Fitting an antibody to a charged helical surface

The target, a putative pterin-4-alpha-carbinolamine dehydratase from the Terrabacteria group, poses an awkward chemical problem. Its site mixes glutamates and arginines with small residues on helices and a loop, so a binder must cover the uncharged patches without stranding a charge away from water.

Target sequence: MALLTPEEIRARLTALPDWHLAADGIRKTYSFPDFRKAINFVNAVADIAEARQHHPEIAIRYNKVTLTSLSHDVGQVTERDLELAEQLEQIPL

Starting antibody Fv: VH: QVQLVQSGAEVKKPGASVKVSCKASGYTSTRYILHWVRQAPGQRLEWMGWINLLTGNTRYSQKFQDRVTITRDTSTTTAYMELSSLRSEDTAVYYCALQSLDPDGFGMRIWGQGTMVTVSS VL: DIVMTQSPDSLAVSLGERATINCKSSQSLTDDLGILSYLAWYQQKPGQPPNLLIYWASKRASGVPDRFSGSGSGTDFTLTISSLQAEDVAVYYCHQMYNSPNTFGGGTKVEIK

Structure prediction before any mutation:
């Protein structure tokens, strides 16, 4: 698995709306009209994460969902994290 | 070496649609974002949306989301922007622009020549 | 939306003198690590498409003369033309790619005094 530099990750993130590099992975916070819609989104995230066998950290705060993805086996962001985020961006909101 | 060539000028009536093409030549990279940006006379540049040329994923400015459709034809390396329900304020030059997803390619480095779309009664 | 505010709207500078253009964003264009800013500068001459000058706030694009430099981070950015040439008469735009939608500044017209 080829390691990505922070600059390579940042460039790739320009194609992933509102995903940004953080110390603990790549991160995006989604806002929803209500809690039920936030949970529906989380369930869609779970389906994709299971299919890819790569799982983000999911934080739910009422109508906001924060996803953070990191490749823990390597200790940094990899292609797997970027590919997961690309798939997650296809979820209908 | 990469070039973007756009379709020619268009004159449209209010309520019509326009479809502008943008043909890319001389590139083989699979990690390009193609943007559509317009500029009304004397106004600032206005971003309309983009398409990821590899994946087909799109993102639209909320201002245009109900009226704009961006597509691609991978066999001809051509992207299209269709704007419907035209109004006089849509009179502008419409540009396509390429952004590489390489660190040194950040920004819209390659621009088409622009397509003037005039909306008048 | 991130609002990009340029100043001045226009400026006149004598040949060979320094031109300074400012751009301010309504929020930081830097991620949590704070190293790079998602900011670009473009030059546009009449009847032409924009031309990329600066990316990542301070890096010159290939083929851009070294009299063009970019600086700043976070919310405050500057484009400097160290010795204005006749061919530098144009409108200059800043552009953020930190959040969707991408947004441009209002432009700064540079003229020869």

Numbering runs sequentially along each chain. Binder residues are marked VH or VL, and unmarked residues belong to the target. Each round mutates the parent sequence, the best design so far. All structures and binding effects here are computed, and only experiments could confirm them.

Problem: VH N52M/R59W with VL N99R: keep or toss, binding-wise?

Solution: Toss; predicted binding worsens. In the parent, VH Asn52 grazes Ala15, VH Arg59 rests on Pro17, and VL Asn99 packs against Asp18 and hydrogen-bonds to His20. The bulkier replacements may crowd this loop, but the variant's placement is too uncertain to tell.

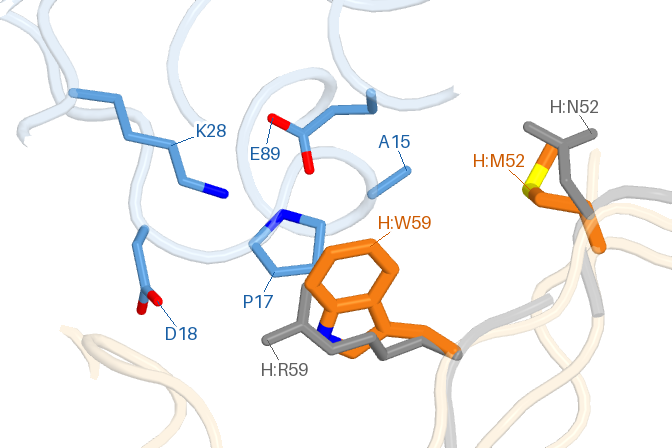
VH R59W/N52M near Ala15, Pro17 and Asp18, with old side chains gray, new ones orange and target residues blue. Here and below, any dashes link polar atoms that lie close in one sampled model; some don't hold up in repeat predictions, and the text doesn't count them.

Problem: With VH P103E and VL Y98G, would the complex be more or less stable?

Solution: Much less stable, by prediction, with no reliable pose. VH Pro103 lies against Glu7, Glu8 and Ala11, where another carboxylate would probably be repelled. Glycine also removes the VL Tyr98 ring that packs on His20.

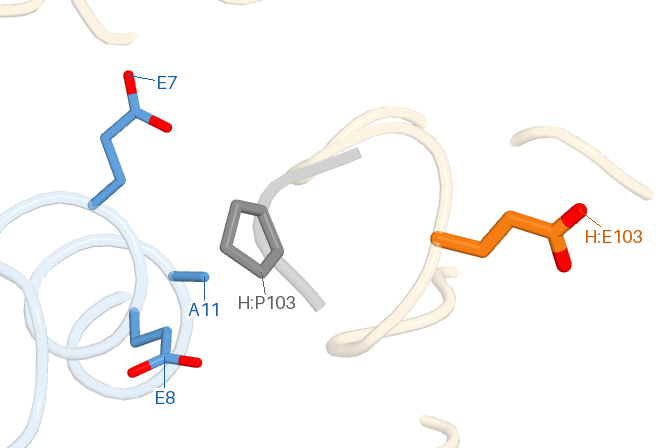
VH P103E overlaid on the parent pose, beside Glu7, Glu8 and Ala11.

Problem: Should I expect VH N57L/L101T with VL L33V to leave binding intact, or change it?

Solution: Expect a change, much for the worse. In the parent, VH Asn57 brushes Glu86 and Gln90, VH Leu101 covers Ala15, and VL Leu33 meets Leu21, Ala22 and Ala23. Shortening the leucines may sacrifice packing, though no trustworthy pose emerges to confirm it.

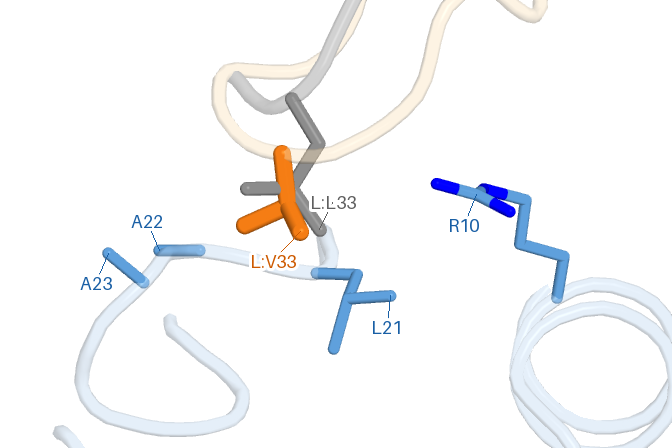
VL L33V with Arg10, Leu21, Ala22 and Ala23.

Problem: Does VH D102N with VL Y98I/S100P favour binding or disfavour it?

Solution: Favours it, in the model, and this becomes the parent sequence. VL Pro100 trades serine's backbone hydrogen bond to Asp18 for packing on Pro17, while VL Ile98 gives up tyrosine's hold on His20. VH Asn102 still only skims Ala11, but drops a negative charge near an acidic helix. Elsewhere, VH Arg31 gains a salt bridge to Glu86 and VH Arg59 leaves Pro17. The credit cannot be divided among the mutations.

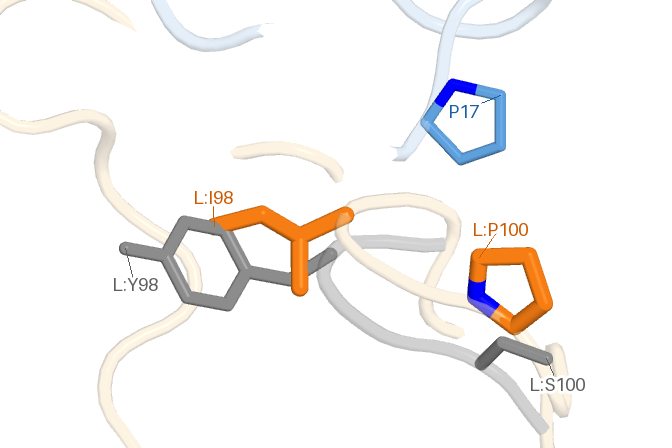
VL S100P/Y98I near Pro17, with the starting binder overlaid on the variant's pose.

Problem: Does VH R31H/L53P hurt binding?

Solution: Yes, predicted binding suffers badly. VH Arg31 forms salt bridges with Glu79 and Glu86 despite lying against the like-charged Arg12. Histidine, shorter and mostly neutral, loses those bridges and merely grazes Arg12. VH position 53 has no steady contact either way, although proline could distort its loop.

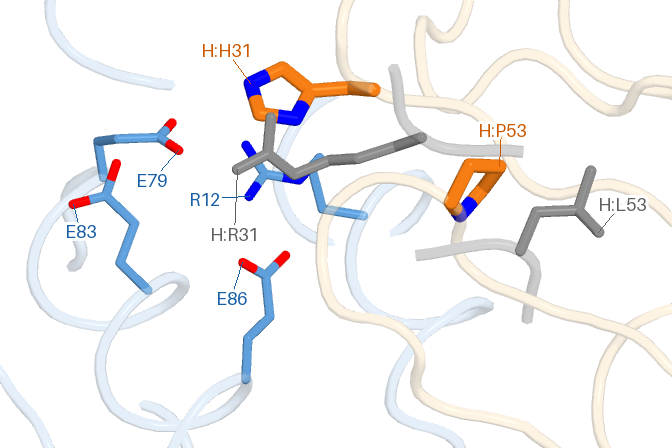
VH R31H/L53P with Arg12, Glu79, Glu83 and Glu86.

Problem: VL M97L: keep or toss?

Solution: Keep; computed binding improves, and the mutation joins the parent sequence. Methionine and leucine both have only marginal contact with Thr14, while VH Arg59 returns to Pro17. The benefit looks indirect, perhaps from better packing within the antibody.

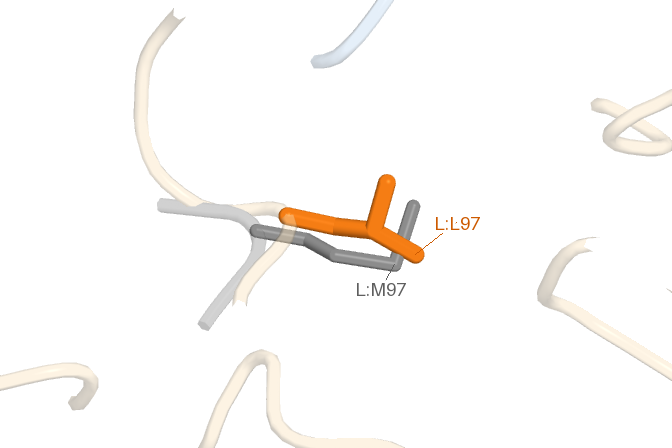
VL M97L, with no target residue near enough to draw.

Problem: Would VH T55V/R59K/L101D make the complex more or less stable?

Solution: Far less stable, the model says, and it cannot place the binder with confidence. In the parent, VH Thr55 packs on Gln90, and VH Arg59 both covers Pro17 and pairs with Asp18. Lysine keeps the charge but lacks arginine's flat face. Aspartate replacing VH Leu101 would press a charge against Ala15's methyl group, a likely penalty.

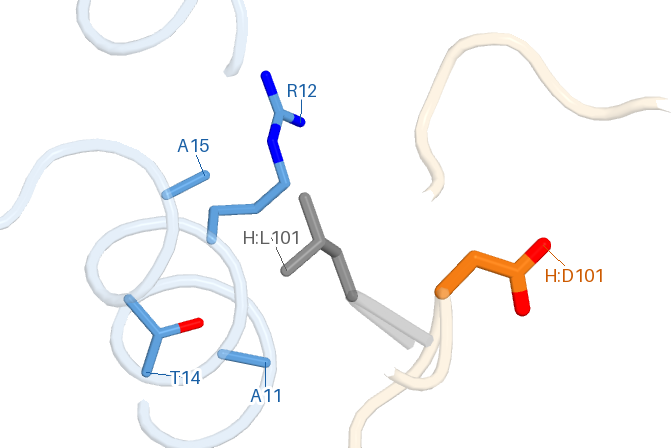
VH L101D overlaid on the parent pose, near Ala11, Arg12, Thr14 and Ala15.

Problem: Should I expect VH R31A/W50L/L101Y to leave binding intact, or change it?

Solution: Expect a steep change for the worse, with no dependable pose. Alanine cannot make VH Arg31's salt bridges, leucine offers Pro17 less surface than VH Trp50, and tyrosine may not fit where VH Leu101 meets Ala15. Any of these could be responsible.

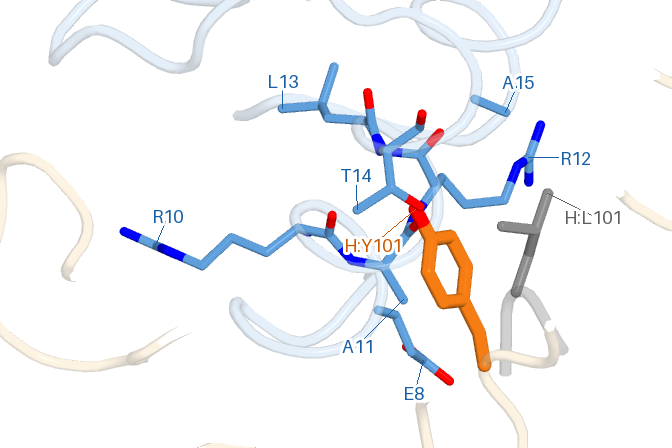
VH L101Y overlaid on the parent pose, near Ala11, Arg12, Thr14 and Ala15.

Problem: Does VH N52I with VL L97T favour binding or disfavour it?

Solution: Strongly disfavours it, by prediction. VH Ile52 packs on Ala15, which asparagine only brushes, and VL Thr97 stays at the fringe of Thr14. Nearby, VH Ile33 gains Thr14, and VL Leu33 gains Arg10 as VL Trp56 loses it. These contacts do not explain so large a drop.

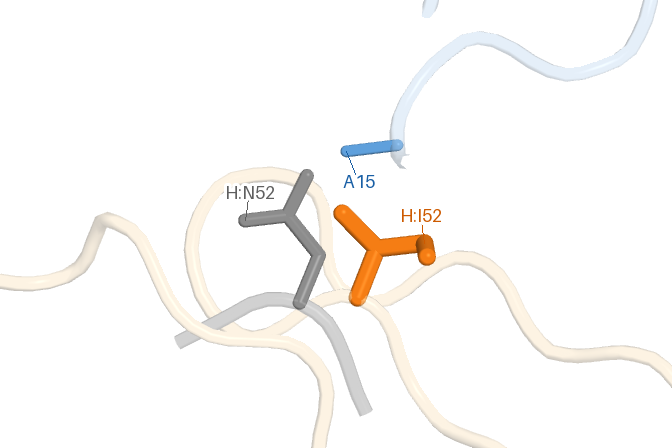
VH N52I beside Ala15.

Problem: Does VH L101Y with VL L36W hurt binding?

Solution: Yes, severely in the model, which finds no convincing pose. VH Leu101 sits on Ala15, and VL Leu36 on Glu7 and Arg10. Both lie against the same helix, where large aromatic rings may lack room.

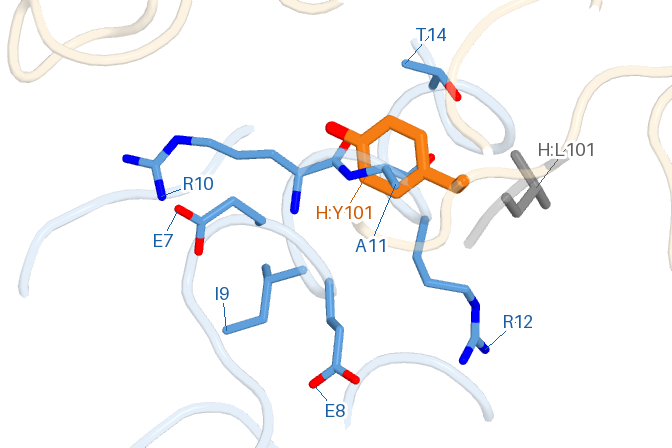
VH L101Y overlaid on the parent pose, along the helix from Glu7 to Thr14.

Problem: VH Q99R with VL N99K: keep or toss?

Solution: Toss; predicted binding falls sharply, and the pose is unresolved. VH Gln99 hydrogen-bonds to Thr14, while VL Asn99 by now only skirts Pro17. Arginine may disrupt that bond and bring a charge to a neutral patch.

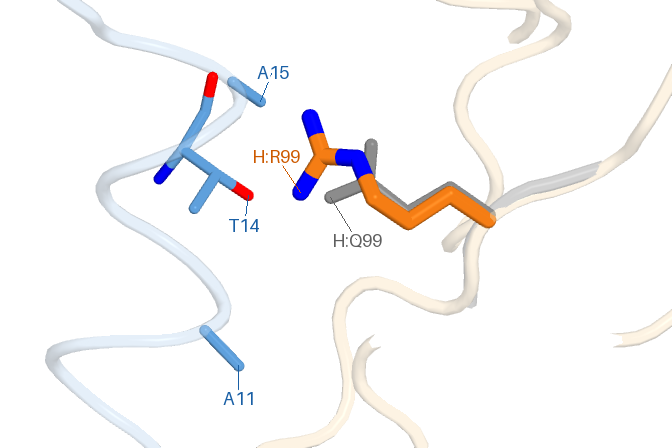
VH Q99R overlaid on the parent pose, near Ala11, Thr14 and Ala15.

Problem: With VH I33L and VL L33E, would the complex be more or less stable?

Solution: More stable, as computed, so both enter the parent sequence. VH Leu33 covers Ala15 just as isoleucine does. VL Glu33 exchanges packing on Leu21 for a salt bridge to Arg10, while VL Ile35, Tyr38 and Trp56 stop packing on that arginine. Charge pairing plausibly suits Arg10 better, though neither mutation is tested alone.

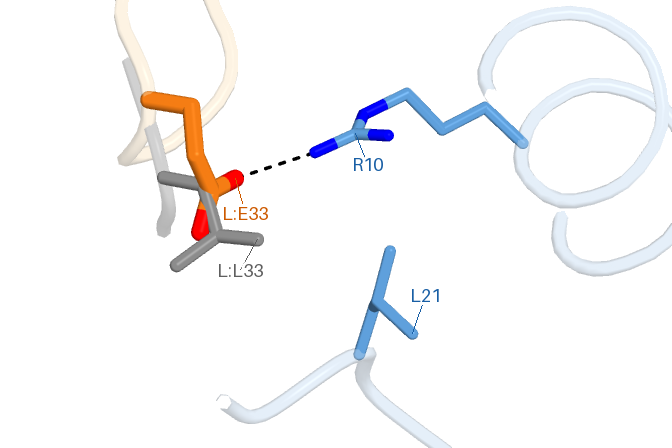
VL L33E with Arg10 and Leu21.

Problem: Should I expect VL Y38F to leave binding intact, or change it?

Solution: Expect it to stay about the same; the parent sequence stands. Phenylalanine keeps the packing on Thr14 and adds Arg10, so the hydroxyl seems dispensable. VH Asn52 and Asn57 gain hydrogen bonds to the Ala15 backbone and Glu89, respectively, and VH Arg59 slips off Pro17, with no net benefit.

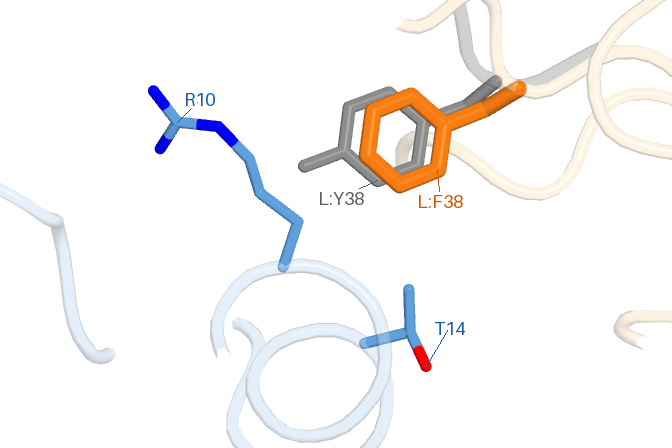
VL Y38F with Arg10 and Thr14.

Problem: Does VH N52T/F106R with VL L36F favour binding or disfavour it?

Solution: Heavily disfavours it in the calculation, leaving the binder's position uncertain. VH Phe106 covers Ala11 and Thr14, which offer arginine no countercharge. A ring replacing VL Leu36 may again crowd Glu7 and Arg10, and the effect of changing VH Asn52, at the edge of Ala15, cannot be separated.

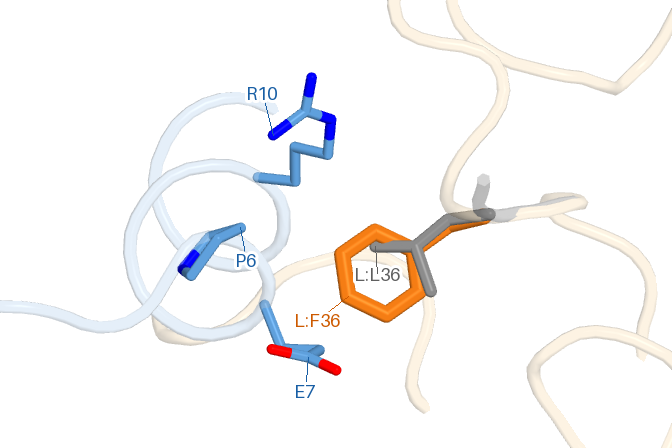
VL L36F overlaid on the parent pose, near Pro6, Glu7 and Arg10.

Problem: Does VH L54M/R109K hurt binding?

Solution: No, it is predicted to help, and both mutations stay. VH Met54 loses leucine's faint touch on Glu86, and VH position 109 has no steady target contact before or after. The contacts leave this gain unexplained.

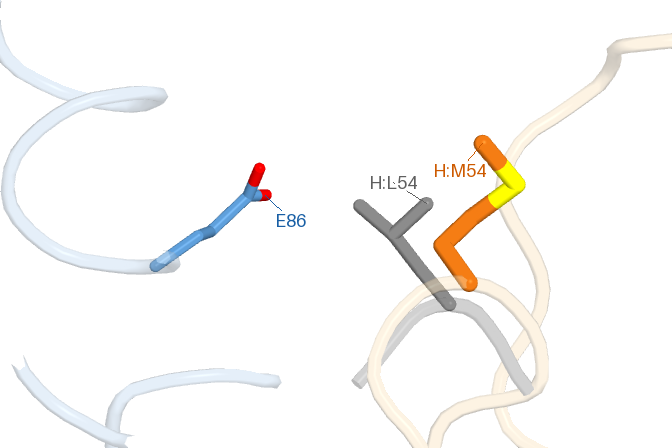
VH L54M near Glu86.

The best design carries VH I33L/L54M/D102N/R109K and VL L33E/M97L/Y98I/S100P. Its modelled interface is confident, and its predicted binding is far better than the starting antibody's.

Final sequence: VH: QVQLVQSGAEVKKPGASVKVSCKASGYTSTRYLLHWVRQAPGQRLEWMGWINLMTGNTRYSQKFQDRVTITRDTSTTTAYMELSSLRSEDTAVYYCALQSLNPDGFGMKIWGQGTMVTVSS VL: DIVMTQSPDSLAVSLGERATINCKSSQSLTDDEGILSYLAWYQQKPGQPPNLLIYWASKRASGVPDRFSGSGSGTDFTLTISSLQAEDVAVYYCHQLINPPNTFGGGTKVEIK

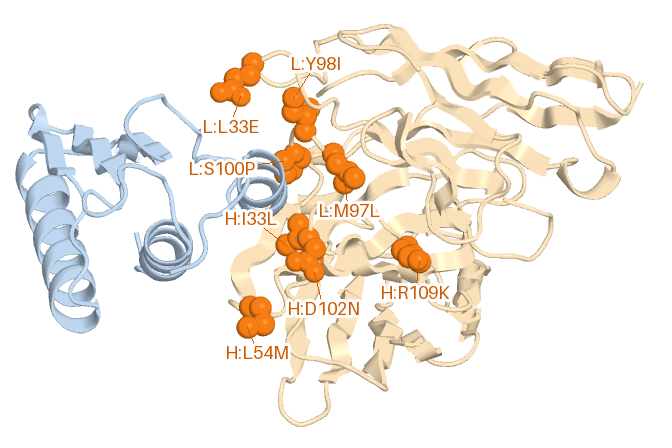
The whole final complex, with the target pale blue, the binder pale orange and side chains that differ from the start as orange spheres.

The predictions favour a largely nonpolar centre flanked by matched charges. VH Leu33, Leu101 and Phe106 and VL Tyr38 and Trp56 cover Ala11, Thr14 and Ala15, with VH Gln99 hydrogen-bonding to Thr14. Phenylalanine serves equally at VL position 38. Pro17 takes the rings of VH Trp50 and VL Pro100, while compact, uncharged VH Pro103 and VL Leu36 lie against Glu7.

Around that centre, the models favour acids at VL positions 31 to 33 for Arg10, and long positive side chains for the target's acids: VH Arg31 for Glu79, Glu83 and Glu86, and VH Arg59 for Asp18 and Glu89. They argue against shortening VH Arg31, adding charge at VH positions 99, 101, 103 or 106, and placing aromatics at VH 101 or VL 36. Each warning comes from combined mutations, so its assignment to one position remains an inference.